Client: The target is a DUF1492 domain-containing protein, and the site is a helical surface with both hydrophobic and charged side chains.

Target sequence: MNAKEYLKQAFYLDKRINSKLEQVESLNALATKATSTLSDMPKSPNRGPSKLEDTIVKIIDLQEEINRDIDNLVDLKKEIANSIFELKDKEEQTVLEKRYLCFNTWEQIAVDMNYSIQYCFNVHRNALGKISIPIKSM

Starting minibinder, 76 residues: GKEERELARKIKKLIAKIFAAEDDDEKALNEILDDLREIYEAIKKVEGPAKEMLLAMALEAAGGDNEFLKRYKKAR

Here is the predicted structure of the unmutated complex.
Amino acid sequence: MNAKEYLKQAFYLDKRINSKLEQVESLNALATKATSTLSDMPKSPNRGPSKLEDTIVKIIDLQEEINRDIDNLVDLKKEIANSIFELKDKEEQTVLEKRYLCFNTWEQIAVDMNYSIQYCFNVHRNALGKISIPIKSM
Amino acid sequence: GKEERELARKIKKLIAKIFAAEDDDEKALNEILDDLREIYEAIKKVEGPAKEMLLAMALEAAGGDNEFLKRYKKAR
Repeated sequence: MNAKEYLKQAFYLDKRINSKLEQVESLNALATKATSTLSDMPKSPNRGPSKLEDTIVKIIDLQEEINRDIDNLVDLKKEIANSIFELKDKEEQTVLEKRYLCFNTWEQIAVDMNYSIQYCFNVHRNALGKISIPIKSM
Repeated sequence: GKEERELARKIKKLIAKIFAAEDDDEKALNEILDDLREIYEAIKKVEGPAKEMLLAMALEAAGGDNEFLKRYKKAR
């Protein structure tokens, strides 16, 4: 695994957590609609309990996944922060922190630091050449 | 029947536990998830008209994803 892929792991996990949170919201809205149907006259030929049951289990499964993914995100950010902290150059540390821990766009980093985007890329490239990737314990 | 009323009481206790839980209490969230899974498995075995009410109550408990959102924002 190269340095860039190592550092992007937190960003990918963050996006996955967001996606699962959106799925839970969608399923909750569907389940709430189905519950409202059950509150009406129950003489409808609809499949109330089985569909609601399926939706609830999906929500529980996703919540369990989200909980584990958040644990992993916290641990991963600590690991990445430790790797960044080992860099000697404060400018390089700050660029990597903003990019890979704060999830800022290059445009935001350039504005924040009063750099050109090209200079941000140069600092980033230099930082990637210096950073040590930890060996995962297995 | 008796089993359904006991299960409804368990769901009500779980809902109260969710509302009382601290925002970033990881242990409490893990226990809540385990309790939700156990309650869902028990509801699967219920037959009759009480099942729909129990599922609606379980949905109320499961729909409290606000704690996961708060935990995520803090971790992010």

How do they meet?

Consultant: The binder's second and third helices cover target Ile56, Ile60 and Ile70, with salt bridges alongside. All structures and outcomes here are computed, and none has been checked by experiment.

Client: What does N30T/D65E do in the binder?

Consultant: Predicted binding is about the same, so the start remains the running best. Thr30, in helix 2, gives up the hydrogen bond to target Asn67, and Glu65, in helix 3, loses contact with target Val24. Neither interaction seems essential.

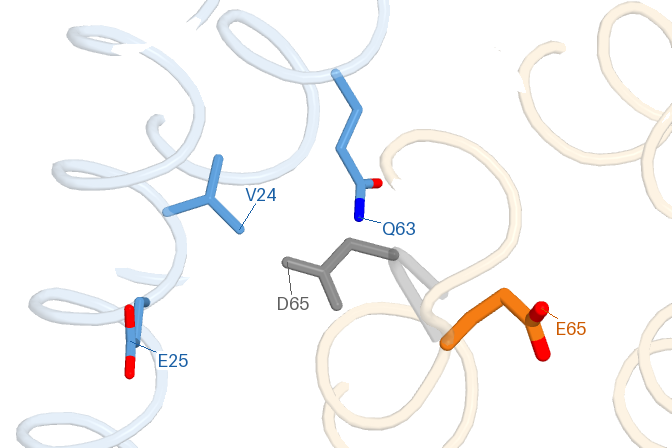
D65E is shown near target Val24, Glu25 and Gln63, with the old side chain gray, the new one orange and target residues blue. Dashes in these pictures mark polar contacts in a single prediction; the discussion ignores those that don't recur across predictions.

Client: And L59W?

Consultant: This variant is expected to be a far weaker binder. Leu59, in helix 3, rests against target Ala31 and Ile56. With tryptophan the binder cannot be placed reliably, so crowding by the large ring is only a guess.

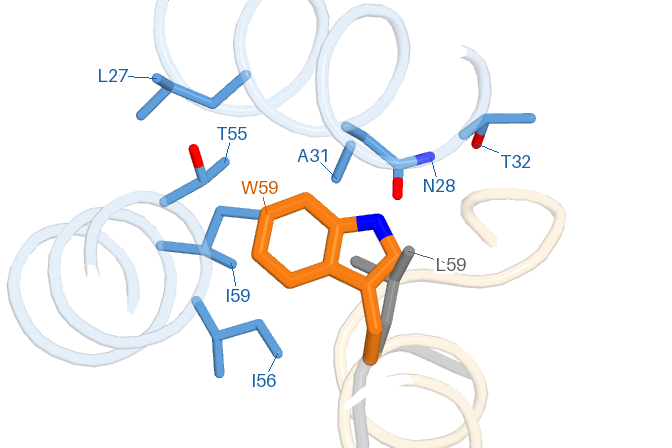
L59W is laid onto the earlier pose, near target Asn28, Ala31 and Ile56.

Client: What about K44N?

Consultant: It is heavily disfavored by the calculation, which finds no dependable binding arrangement. Lys44, in helix 2, only grazes target Glu53. Losing a positive charge near that acid may matter, but so faint a contact doesn't explain so large an effect.

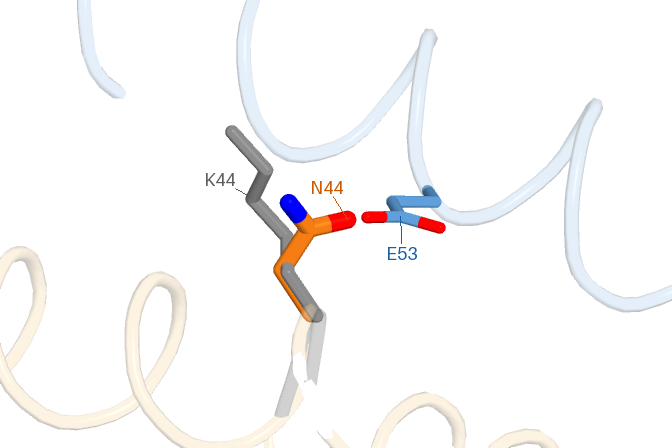
K44N is laid onto the earlier pose, beside target Glu53.

Client: How does Y40L fare?

Consultant: The modelled interface improves, making this the running best. Tyr40, in helix 2, lies against target Glu53, Val57 and Ile60, whereas leucine meets target Ile56. Binder Arg37 also gains contact with target Ile60. A smaller, wholly nonpolar side chain may settle more easily on this aliphatic patch.

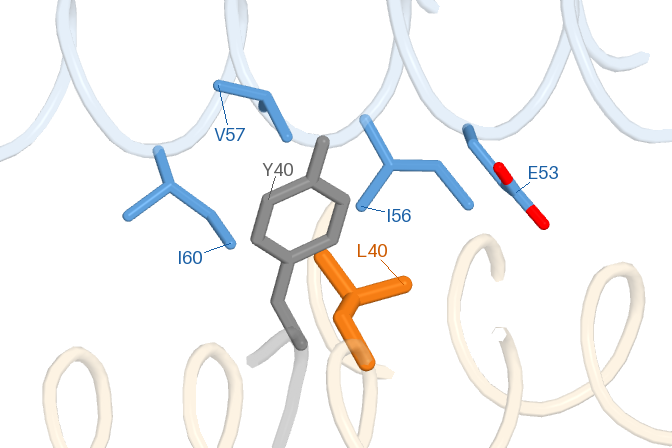
Y40L is shown with target Glu53, Ile56, Val57 and Ile60.

Client: What happens with R76M?

Consultant: Predicted binding is far weaker, with no trustworthy model of the complex. Arg76, the binder's terminal residue, forms a salt bridge with target Asp14, touches target Phe103 and makes a backbone hydrogen bond to target Lys77. Methionine is long but uncharged, so the missing salt bridge is a plausible cause.

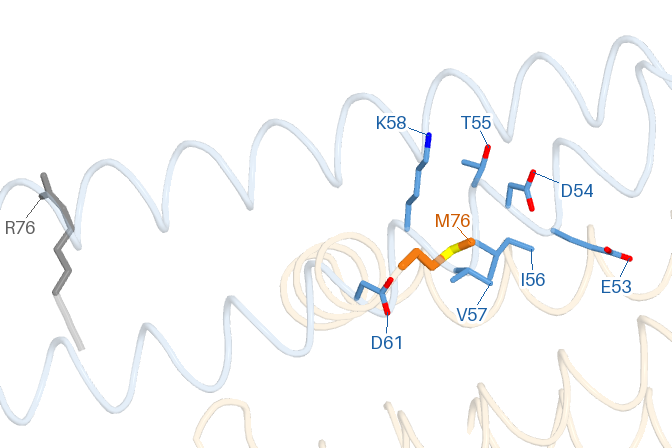
R76M is laid onto the earlier pose, with target Glu53, Val57 and Asp61 among the residues drawn.

Client: And L59W with Leu40 in place?

Consultant: It is far inferior by the score. This time tryptophan has a defined position, keeping leucine's contacts with target Ala31 and Ile56 while adding target Thr32 and a hydrogen bond to target Asn28. Binder Glu26 and Arg37 lose contacts, though others gain some. The ring may be too bulky, but the contacts don't settle it.

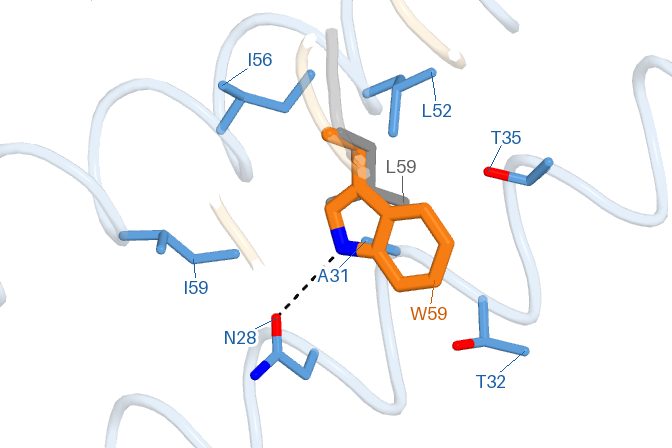
L59W is shown among target Asn28, Ala31, Thr32 and Ile56.

Client: What does A58L do?

Consultant: The calculation favors it, and it joins Y40L in the running best. Alanine, in helix 3, just brushes target Ile56, and leucine lightly reaches target Ile60 too. Binder Leu33, Leu40 and Leu55 gain contacts with target Asn67, Ile60 and Ile56 respectively, so the benefit may come from seating the surrounding leucines.

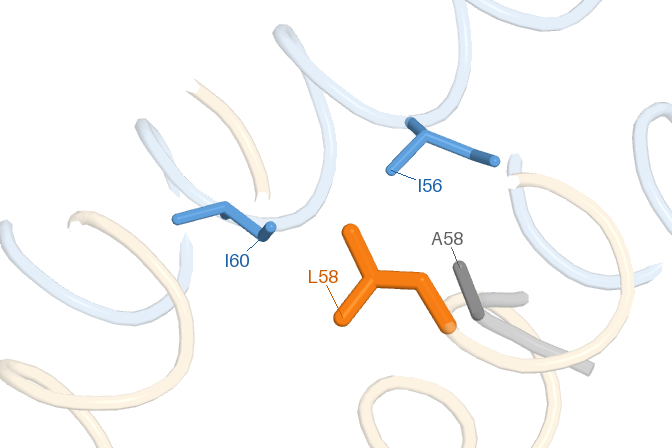
A58L is shown beside target Ile56 and Ile60.

Client: How about D65S?

Consultant: The modelled interface is about as good as before, and the edit is not kept. Aspartate and serine both only skim target Val24 and Gln63, suggesting that the charge contributes little.

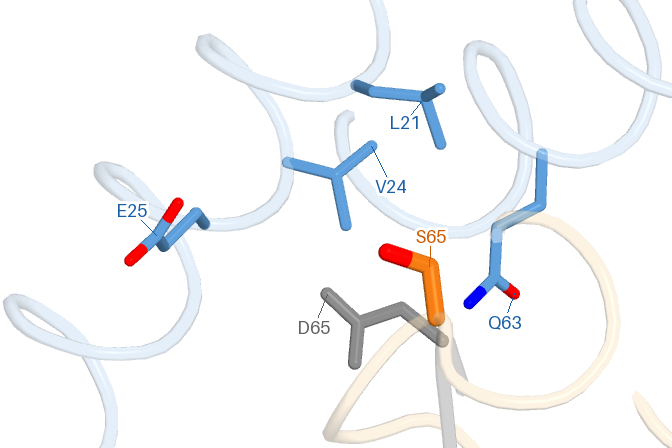
D65S is shown near target Val24, Glu25 and Gln63.

Client: And L59F?

Consultant: It is level by the score, so Leu59 stays. Phenylalanine keeps target Ala31 and Ile56 and adds target Asn28, Thr32 and Ile59. A ring smaller than tryptophan's apparently fits, though the wider contact earns nothing.

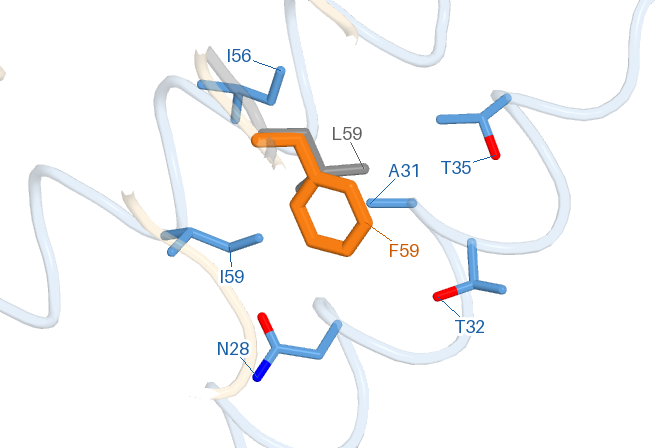
L59F is shown among target Asn28, Ala31, Thr32, Ile56 and Ile59.

Client: What comes of G63D?

Consultant: The modelled interface deteriorates. Gly63, in helix 3, hardly reaches target Asn28, while aspartate hydrogen-bonds to it. However, binder Leu33 comes away from target Asn67, and binder Leu40 from target Ile60. The new bond may come at the expense of helix 2's fit.

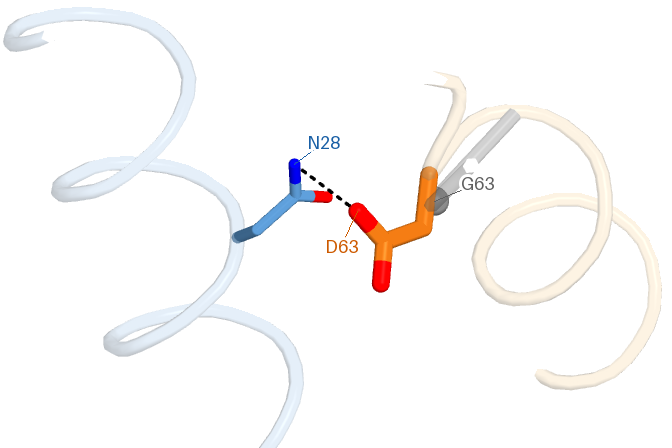
G63D is shown beside target Asn28.

Client: And G63A?

Consultant: Predicted binding hardly moves, and glycine stays. Alanine makes the same glancing contact with target Asn28. There seems to be room for a methyl group, which points to aspartate's size or charge as its problem.

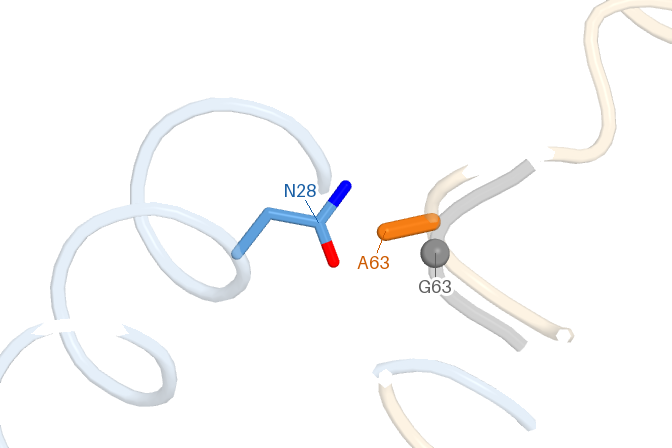
G63A is shown beside target Asn28.

Client: What about L59A?

Consultant: The calculation has no clear preference, so the running best stands. Alanine loses target Ala31 but still meets target Ile56. Since alanine, leucine and phenylalanine fare alike, this position seems to set an upper size limit without rewarding bulk.

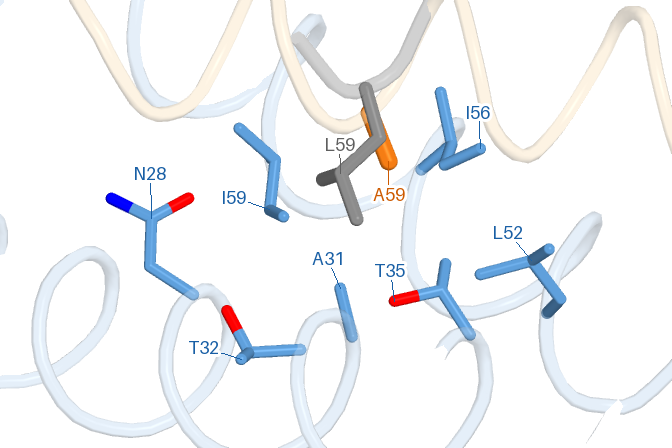
L59A is shown near target Ala31, Ile56 and Ile59.

Client: How does L36I do?

Consultant: It is expected to be a weaker binder. Leu36, in helix 2, now lies at the fringe of target Ile60 and Gln63. Isoleucine sits more firmly on that Ile60, but binder Leu40 loses target Val57 and Ile60. Branching close to the backbone may displace the neighboring helical turn.

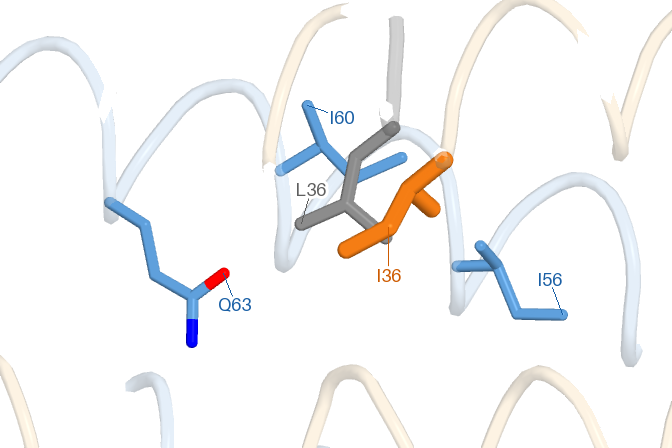
L36I is shown with target Ile56, Ile60 and Gln63.

Client: And A62V?

Consultant: Predicted binding is essentially unchanged, so alanine stays. Valine, in helix 3, preserves the backbone hydrogen bond to target Gln63 and adds contact with target Ile59 and Ile60. The extra hydrophobic surface appears tolerated but unnecessary.

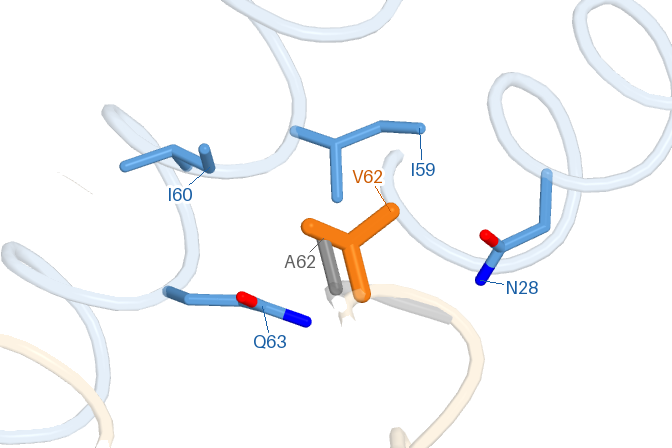
A62V is shown with target Ile59, Ile60 and Gln63.

Client: What does D65S/F68Y give?

Consultant: The pair roughly ties by the score and is not carried forward. Ser65 has no lasting target contact. Phe68, in helix 3, lies against target Gln63, Ile66 and Asn67; tyrosine trades that Asn67 for target Leu21 and hydrogen-bonds to Gln63. The bond may merely repay the cost of taking a hydroxyl out of water.

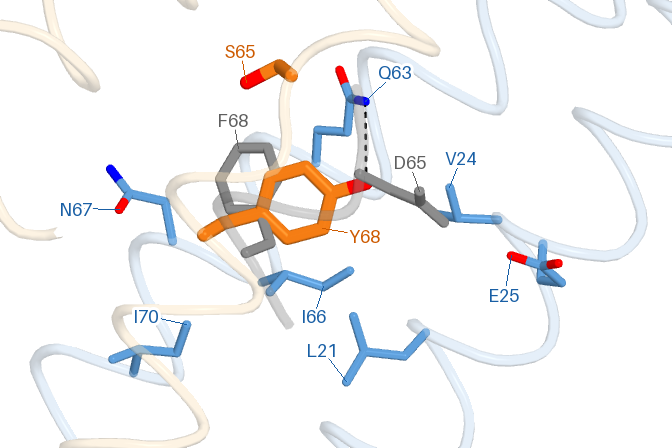
D65S/F68Y is shown with target Leu21, Val24, Gln63, Ile66 and Asn67.

Client: How about Y72L?

Consultant: This variant is disfavored by the calculation. Tyr72, late in helix 3, hydrogen-bonds to target Asp14 and covers target Ile17, Leu21 and Ile70. Leucine retains only the two isoleucines, and binder Arg76 also loses its packing against that Asp14. Tyrosine's reach and hydroxyl probably both suit this partly polar patch.

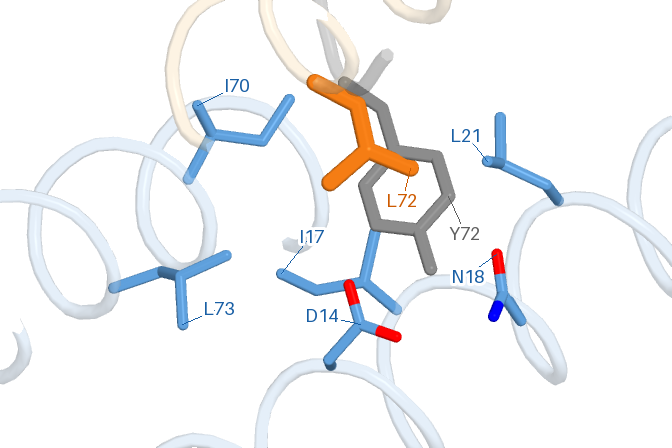
Y72L is shown with target Asp14, Ile17, Leu21 and Ile70.

Client: And L33K?

Consultant: Predicted binding is weaker. Leu33, in helix 2, lies across target Gln63, Glu64 and Asn67. Lysine hydrogen-bonds to the glutamine but leaves the asparagine, which also loses its bond to binder Asn30. Polar side chains have carbon stems, and leucine may fit against these better.

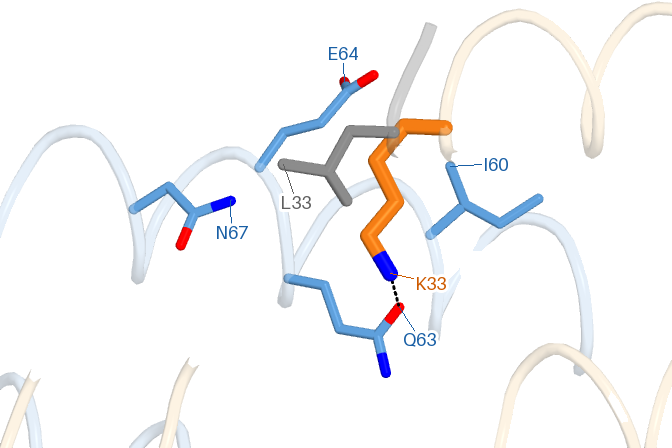
L33K is shown with target Gln63, Glu64 and Asn67.

Client: What happens with G64L/D65F?

Consultant: The variant is superior by the score and becomes the running best. Binder position 64, in helix 3, has no stable target contact before or after, while Phe65 rests on target Gln63, which aspartate only skimmed. The binder shifts: its Leu29, Leu36 and Lys44 engage target Asn67, Ile60 and Glu53 respectively, and its Phe68 leaves target Gln63, Ile66 and Asn67. Replacing glycine may steady the helix and the ring may bury more surface, but neither edit can be credited alone.

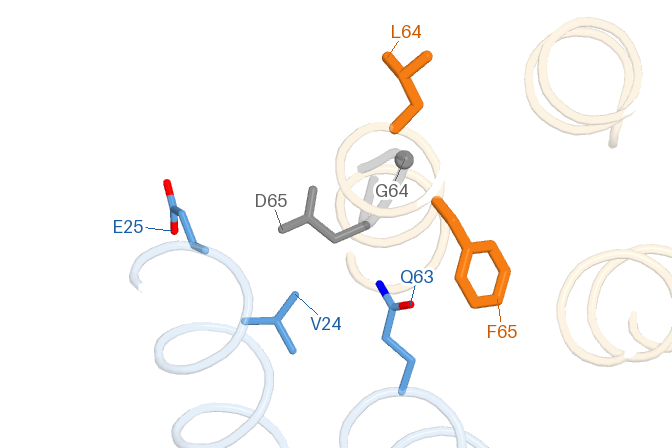
G64L/D65F is shown near target Val24, Glu25 and Gln63.

Client: Which design is best overall?

Consultant: The one carrying Y40L/A58L/G64L/D65F. It is expected to be a far stronger binder than the start, and its interface is modelled with confidence.

Final sequence: GKEERELARKIKKLIAKIFAAEDDDEKALNEILDDLREILEAIKKVEGPAKEMLLAMLLEAAGLFNEFLKRYKKAR

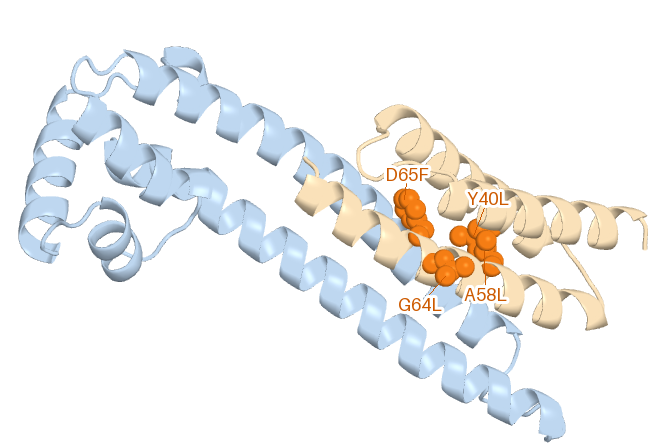
The final complex is shown with the target pale blue, the binder pale orange and side chains that differ from the start as orange spheres.

Client: What does this target want from a binder?

Consultant: The predictions favor leucines at binder positions 36, 40 and 58, which join Leu55 over target Ile56, Val57 and Ile60. They also favor binder Leu33 against target Gln63, Glu64 and Asn67, and binder Leu64 and Phe65 as a pair. Positive side chains border this core: binder Arg37 pairs with target Asp61 and Glu64, and binder Lys44 and Lys51 meet target Glu53.

Binder Tyr72 and Arg76 are preferred to their replacements, although those comparisons precede the shift. In the final model they touch target Ile70 and Val74 respectively, while binder Lys73 pairs with target Asp14 and binder Lys70 with target Glu25.

In the binder, the calculation argues most strongly against tryptophan at 59, asparagine at 44 and methionine at 76, and also against lysine at 33, isoleucine at 36, aspartate at 63 and leucine at 72. An added hydrogen bond or contact is no guarantee of stronger predicted binding, especially when the leucines of helix 2 lose their packing.